# Substitutions in a nanobody directed at a DUF2255 family protein

Target, a DUF2255 family protein from Actinomycetes: MSGWTEEQLDGIGGTGEIRITSRGDDGELRRSRIIWVVREGDELYVRSVNGSGAAWYRGTRDHLAGHVSADGVEADVAFEDADDSLDDRIDAAYRAKYGAGSAAVDQITSPDARATTMRLVPDPA

Starting nanobody (VHH): QVQLVESGGGLVQPGGSLRLSCAASGFIFILAVMNWVRQPPGKGLEWVSDIYSFGRFITYADSVEGRFTIIRDNDKKMVYLQMTSLKTEDTAVYYCARGDMEGEVTPGSMDFDYEGQGTQVTVSS

This is the structural model for those sequences.
Amino acid sequence: MSGWTEEQLDGIGGTGEIRITSRGDDGELRRSRIIWVVREGDELYVRSVNGSGAAWYRGTRDHLAGHVSADGVEADVAFEDADDSLDDRIDAAYRAKYGAGSAAVDQITSPDARATTMRLVPDPA
Amino acid sequence: QVQLVESGGGLVQPGGSLRLSCAASGFIFILAVMNWVRQPPGKGLEWVSDIYSFGRFITYADSVEGRFTIIRDNDKKMVYLQMTSLKTEDTAVYYCARGDMEGEVTPGSMDFDYEGQGTQVTVSS
Repeated sequence: MSGWTEEQLDGIGGTGEIRITSRGDDGELRRSRIIWVVREGDELYVRSVNGSGAAWYRGTRDHLAGHVSADGVEADVAFEDADDSLDDRIDAAYRAKYGAGSAAVDQITSPDARATTMRLVPDPA
Repeated sequence: QVQLVESGGGLVQPGGSLRLSCAASGFIFILAVMNWVRQPPGKGLEWVSDIYSFGRFITYADSVEGRFTIIRDNDKKMVYLQMTSLKTEDTAVYYCARGDMEGEVTPGSMDFDYEGQGTQVTVSS
């Protein structure tokens, strides 16, 4: 099975914050982080508000695999870098979800944050 | 400039209750993980609790779980610590501390980049 279920989209994509982690070399989940998430279409996207230097973002680079959860809904995921042609649509999703014109949204839609945009791909069952 | 101002401390009997407040200014409040830490007499700092942007992710030190409740009000830029069932061991200076939104989610983490001046809580007969 590929793609997100409606339960996962509602639970993970509909909440303000999610728990995210990446897998290490031994296949074990690292310590988690709490980050923002947006839904665009039937896909879920994340960014680092601190840009590419953020430890959790760098942790994804080794294996591009991890886990997400919110409100008891969870999934193992792959991380895929999003094509930068999507940046404006994903910016719009952040503005709609978290409030246009806020300083926090300005930061997560900045060039440094845009560069970290990844699609969350649910692992096949 | 960053400011964190704690208040609400005082003298209380064992079993009593107290609510601490922290007023924040000078930074993008919603991007910060907010923490309470404490320093008992003659001891180092002990982490007490943290709360993420929307109050959906909260952790507590084992010694206070079930007795203390952390609350944030993003509109007023306030953090609170509601303490109940206080014990003499809770006697300490309590500090509000700022962490980064993307900081590691590790109970007991002391990775703060600013702390306030503190408010004294004394629990004695």

In the starting model, binder residues 52–57 lie against the target strands carrying Glu17 and Ile34, while binder residues 100–105 follow target residues 31–36 and reach the target's Ser48–Asn50 loop. Binder Ile28 and Leu31 meet a target helix around Ala104. All structures and binding effects described here are computed, and however plausible, none has been measured.

Substitutions are always in the binder. Each design is made from, and compared with, the best one so far, called the parent sequence.

## 1. Phe54→Val/Thr106→Asp

Given Phe54→Val/Thr106→Asp, the binder is predicted to bind the target far better. Val54 keeps the contacts with target Gly16 and Glu17 but no longer reaches target Trp36 and Tyr98. Binder Ile30 now touches Trp36, binder Ser53 moves its side-chain hydrogen bond from Glu17 to Trp36, and the binder's Gly55 backbone bonds to Glu17.

Removing the ring may let its neighbors settle against the target. Residue 106 only grazes target Arg31 before and after, but neither substitution can be credited alone. Both are carried forward.

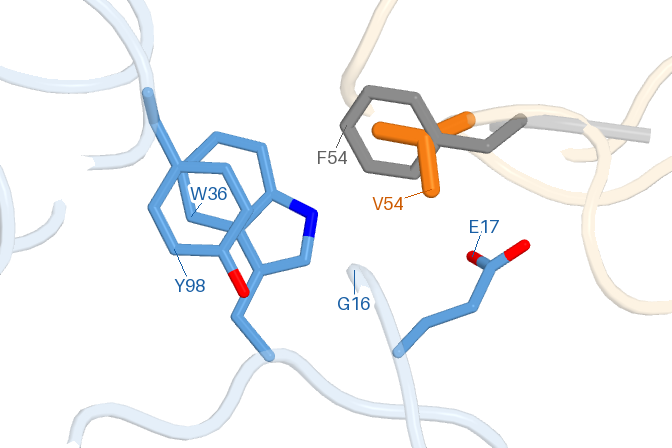
Phe54→Val beside target Gly16, Glu17, Trp36 and Tyr98, with the old side chain gray, the new one orange and target residues blue. In every panel, a dashed line is a polar contact in that particular model; the text follows the consensus of the predictions, so the two can differ.

## 2. Met101→Leu/Val105→Trp

The Met101→Leu/Val105→Trp variant is a worse predicted binder than the parent sequence. Leu101 gains a backbone hydrogen bond to target Arg33 but gives up methionine's contacts with target Trp36 and Val49. Trp105 bonds backbone to backbone with target Ser32 but loses contact with Arg33. Binder Asp100 and Glu102 also lose hydrogen bonds, suggesting that the added branching or bulk displaces the loop. Neither substitution is kept.

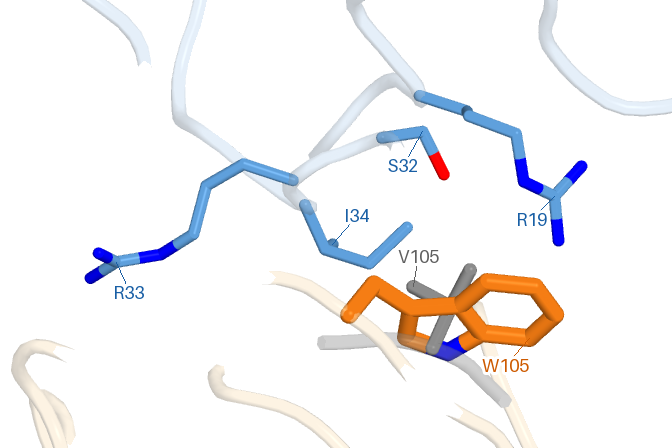
Val105→Trp with target Arg19, Ser32, Arg33 and Ile34.

## 3. Tyr52→Gly

Predicted binding under Tyr52→Gly is severely impaired. The tyrosine rests on target Ile34, which glycine hardly reaches. Binder Val33 gains contact with Ile34, but binder Asp100 and Glu102 lose hydrogen bonds to target Asn50 and Ser48, respectively. The ring probably both covers a hydrophobic side chain and supports the adjacent binder loop. Tyr52 stays.

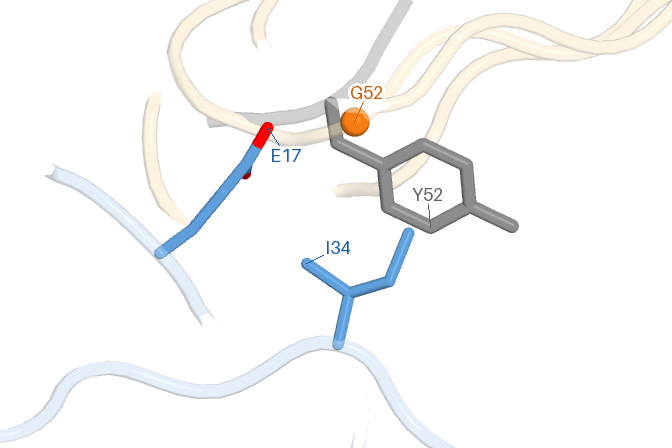
Tyr52→Gly with target Glu17 and Ile34.

## 4. Phe57→Arg/Glu102→Asp

With Phe57→Arg/Glu102→Asp, the binder is expected to bind far worse. The variant cannot be placed reliably, so only the parent's contacts offer clues. There, Phe57 lies across target Glu17, Ile18, Arg19 and Ile34, and Glu102 hydrogen-bonds to target Ser48, Asn50, Trp56 and the Val49 backbone. Arginine would bring positive charge near Arg19, and aspartate may be too short for the polar network. The parent sequence is retained.

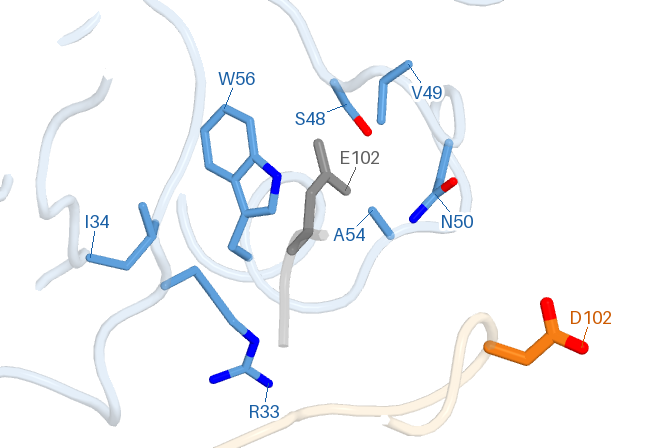
Glu102→Asp, laid onto the parent's pose, with target Ser48, Val49, Asn50 and Trp56.

## 5. Tyr52→Asn/Asp106→Ile

The Tyr52→Asn/Asp106→Ile variant is modelled as a much poorer binder than the parent sequence, and its position on the target is uncertain. A small polar asparagine would probably cover target Ile34 poorly, consistent with design 3. Isoleucine also removes a negative charge near target Arg31, although Asp106 has only marginal contact there. Both substitutions are discarded.

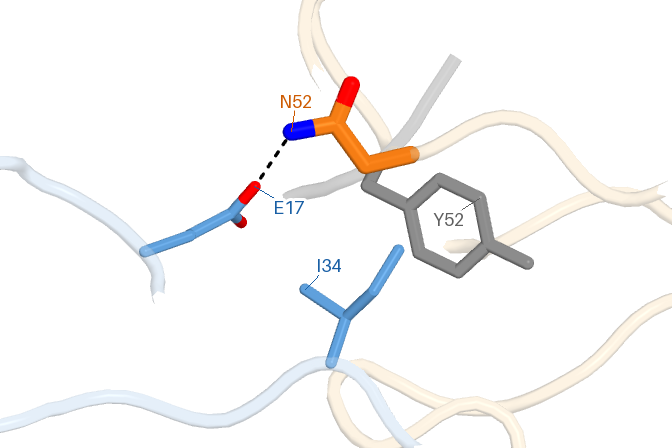
Tyr52→Asn with target Glu17 and Ile34.

## 6. Val54→Glu/Glu102→Gln

Under Val54→Glu/Glu102→Gln, computed binding is greatly weakened. No dependable model of the complex emerges. In the parent's geometry, Glu54 would put a carboxylate beside target Glu17. Gln102 keeps glutamate's length but loses its charge and turns an acceptor into a donor, which may not suit the target's Ser48–Asn50 loop. Either could be responsible, and neither is kept.

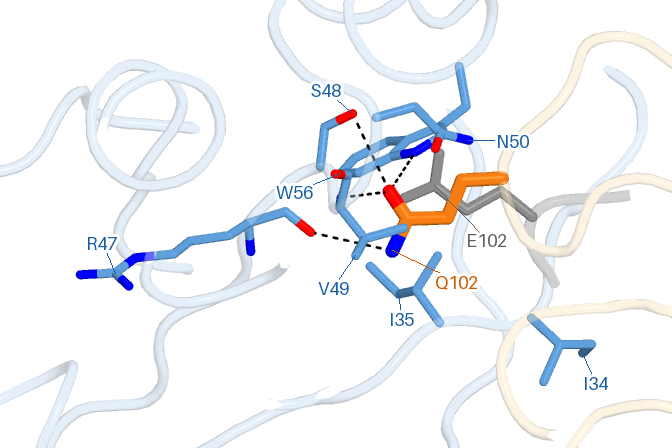
Glu102→Gln with target Arg47, Ser48, Val49, Asn50 and Trp56.

## 7. Leu31→Val

If the binder carries Leu31→Val, it is predicted to bind far worse. Leu31 sits among target Trp36, Val49 and Ala104, whereas the variant has no trustworthy placement. Valine is also hydrophobic, but it is shorter and branches nearer the backbone, so it may fail to reach into this patch. Leu31 is retained.

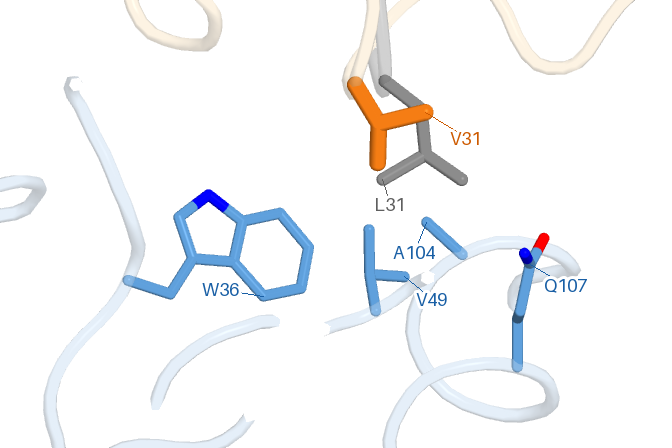
Leu31→Val with target Trp36, Val49, Ala104 and Gln107.

## 8. Leu31→Met/Phe57→Asn

The Leu31→Met/Phe57→Asn variant is a far weaker predicted binder than the parent sequence. Met31 touches the same target residues as leucine. Asn57 adds a side-chain hydrogen bond to target Glu17 but leaves target Ile18, Arg19 and Ile34, and the backbones of binder Ser53 and Gly55 release Glu17. Loss of the aromatic surface is the likelier cause, although it is not isolated here. The parent sequence stands.

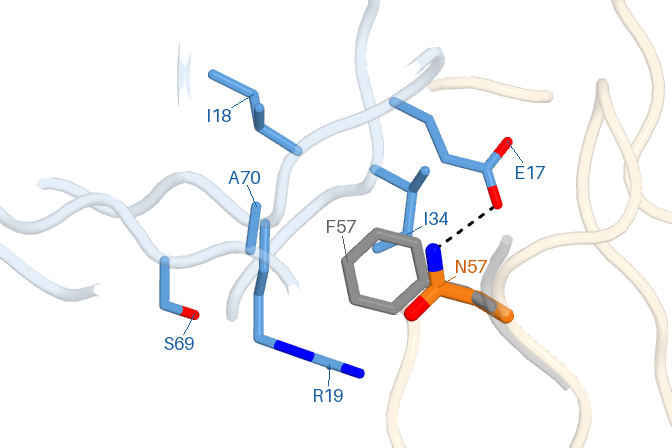
Phe57→Asn with target Glu17, Ile18, Arg19 and Ile34.

## 9. Gly55→Lys/Arg56→Tyr

Modelled binding under Gly55→Lys/Arg56→Tyr is sharply reduced, and the new contacts cannot be assigned with confidence. In the parent, both backbones hydrogen-bond to target Glu17, and Arg56 forms a salt bridge with target Asp71. Tyrosine cannot supply that charge, and lysine may resist a turn that glycine adopts easily. Both substitutions are dropped.

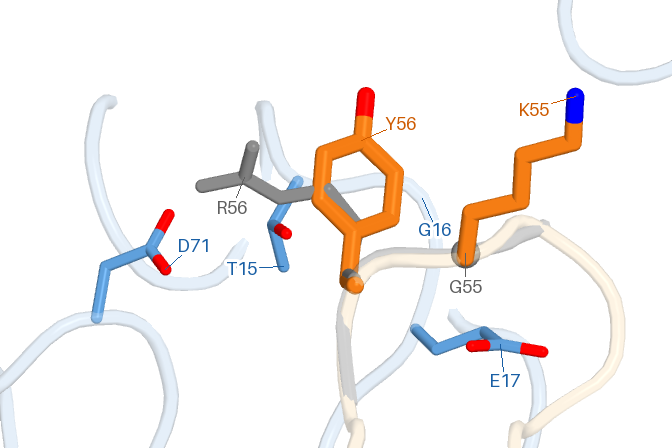
Gly55→Lys/Arg56→Tyr with target Thr15, Gly16, Glu17 and Asp71.

## 10. Ala32→Ser/Arg56→Lys

Given Ala32→Ser/Arg56→Lys, the binder is expected to bind better. Lys56 preserves arginine's interactions with target Glu17 and its salt bridge with target Asp71, keeping a positive charge on this acidic surface. Binder residue 32 has no persistent target contact in either form, although its neighbor Leu31 now reaches target Gln107. The contacts do not show which substitution helps. Both enter the parent sequence.

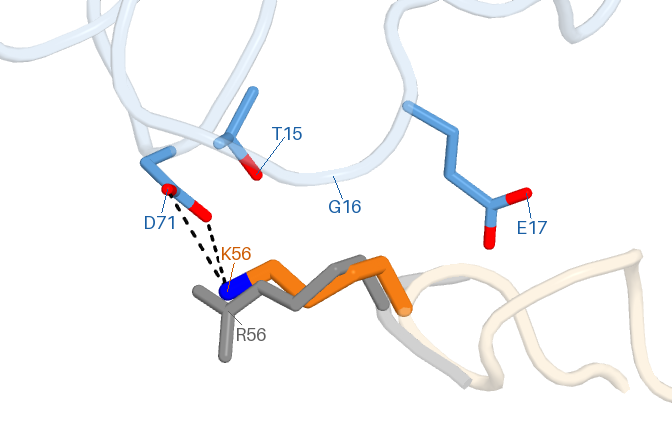
Arg56→Lys with target Thr15, Gly16, Glu17 and Asp71.

## 11. Val54→Phe/Lys56→Glu

The Val54→Phe/Lys56→Glu variant is computed to be a worse binder than the parent sequence. Phe54 regains target Trp36 and Tyr98, but the hydrogen bonds from binder Ser53 to Trp36 and from binder Gly55 to target Glu17 disappear, reversing changes seen in design 1. Glu56 bonds to target Thr15 and the nearby backbone, yet loses the salt bridge to target Asp71 and brings like charge close to Glu17. These costs appear to outweigh the added contacts, and neither substitution is kept.

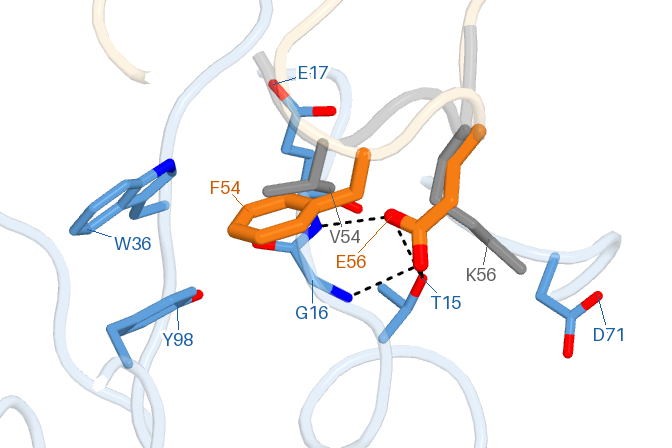
Val54→Phe/Lys56→Glu with target Thr15, Glu17, Trp36, Asp71 and Tyr98.

## 12. Gly103→Ser

Predicted binding under Gly103→Ser is improved. Both glycine and serine only brush target Ser32 and Arg33, and binder Glu102 loses a hydrogen bond to the target Asn50 backbone, so the contacts do not explain the gain. One possibility is that serine limits the loop's flexibility. Ser103 is carried forward.

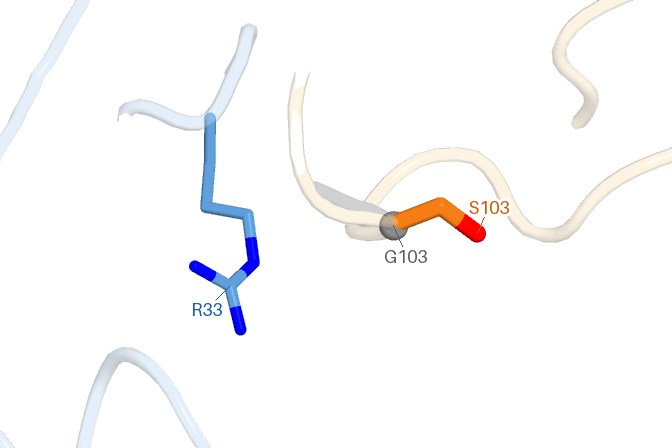
Gly103→Ser with target Arg33.

## 13. Ile30→Leu/Tyr52→Leu

With Ile30→Leu/Tyr52→Leu, the binder is predicted to bind much less well. Leu30 keeps target Trp36 and adds target Ala104, while Leu52 keeps target Ile34 and adds target Glu17. However, binder Gly55 and Lys56 lose their backbone hydrogen bonds to Glu17. A branched side chain in place of the flat ring may disturb that arrangement, though Leu30 could contribute. The parent sequence is unchanged.

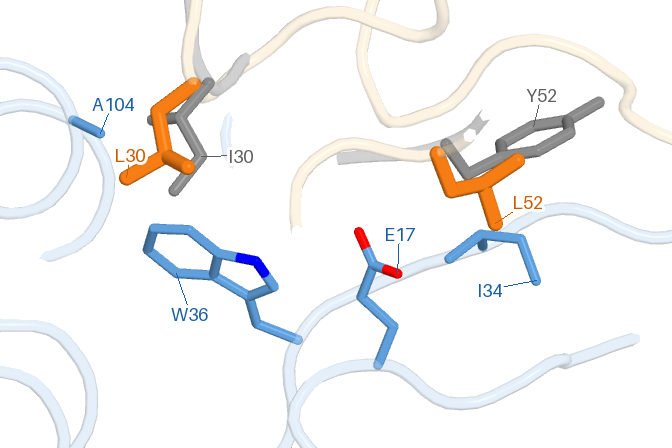
Ile30→Leu/Tyr52→Leu with target Glu17, Ile34, Trp36 and Ala104.

## 14. Phe57→Tyr/Met101→Trp

The Phe57→Tyr/Met101→Trp variant is expected to be a far worse binder than the parent sequence. Tyr57 keeps the ring contacts and bonds to the target Ser69 backbone, and Trp101 adds contact with target Val49. In exchange, the backbones of binder residues 55 and 57 let go of target Glu17, and binder Asp100 loses its bond to target Asn50. The larger side chains may push both loops out of position. Neither is kept.

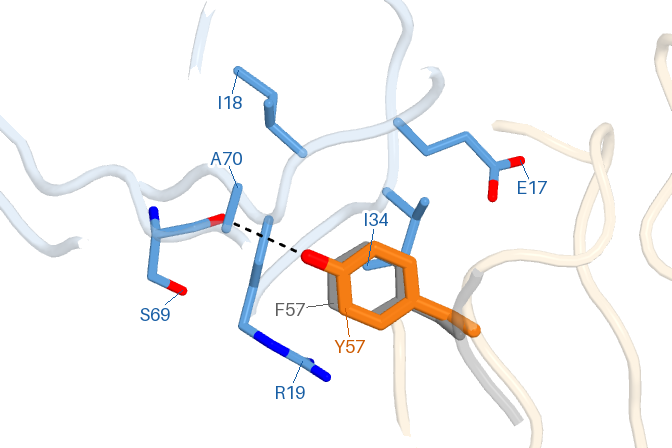
Phe57→Tyr with target Glu17, Ile18, Arg19, Ile34 and Ser69.

## 15. Ile28→Glu/Glu104→Arg

Under Ile28→Glu/Glu104→Arg, predicted binding is strongly impaired. Ile28 lies against target Ala103 and Ala104, whereas Glu28 touches only Ala103 and brings charge to a nonpolar spot. Arg104 forfeits glutamate's salt bridge with target Arg31 and scarcely meets this arginine-rich surface, plausibly through repulsion. Binder Val105 also loses its backbone pairing with target Ser32. The two substitutions' effects cannot be separated, and both are discarded.

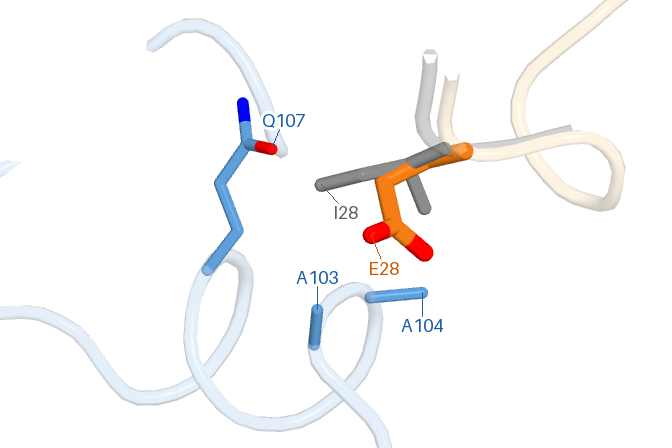
Ile28→Glu with target Ala103, Ala104 and Gln107.

## 16. Ser53→Asn

If given Ser53→Asn, the binder is expected to bind far worse. Ser53 hydrogen-bonds to target Glu17 through its backbone and to target Trp36 through its hydroxyl, and Asn53 does neither. Binder Gly55 also loses Glu17, and binder Leu31 loses target Gln107. The space probably accommodates a hydroxyl but not the larger amide. Ser53 is retained.

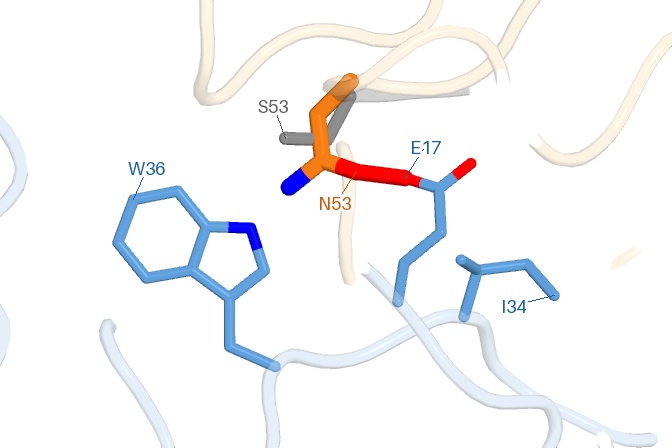
Ser53→Asn with target Glu17, Ile34 and Trp36.

## The final design and what the predictions favor

Design 12 is the best overall and is predicted to bind far better than the starting nanobody. It carries Ala32→Ser/Phe54→Val/Arg56→Lys/Gly103→Ser/Thr106→Asp, and its interface is modelled with confidence.

Final sequence: QVQLVESGGGLVQPGGSLRLSCAASGFIFILSVMNWVRQPPGKGLEWVSDIYSVGKFITYADSVEGRFTIIRDNDKKMVYLQMTSLKTEDTAVYYCARGDMESEVDPGSMDFDYEGQGTQVTVSS

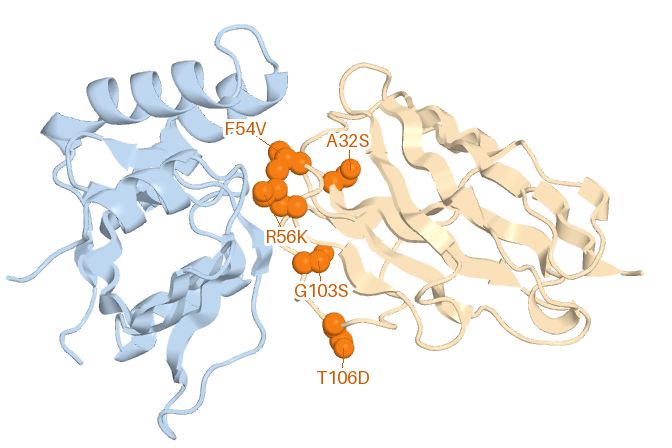
The final complex, with the target pale blue, the binder pale orange and side chains that differ from the start as orange spheres.

The predictions favor a binder whose backbone at positions 53–57 hydrogen-bonds around target Glu17. This goes with a small hydroxyl at 53, a compact valine at 54, glycine at 55 and a positive charge at 56 facing target Asp71. On either side, the rings of binder Tyr52 and Phe57 cover target Ile34. Binder Ile28, Ile30, Leu31 and Met101 supply hydrophobic contact from target Trp36 to the helix at target Ala104, with reach apparently important at 31.

In the binder's long loop, the favored designs keep Asp100 and Glu102 against the target's Ser48–Asn50 loop, Val105 along target residues 32–34, and acidic residues at 104 and 106 near target Arg31. Serine is preferred to glycine at binder position 103.

The clearest changes to avoid are removing the ring at 52, shortening Leu31 and enlarging Ser53. Paired substitutions also argue, less directly, against acidic residues at 28, 54 or 56, replacing Phe57 or Glu102, reversing the charge at 104, and tryptophan at 101 or 105. Added side-chain contacts do not improve predicted binding in any design that gives up backbone hydrogen bonds to target Glu17.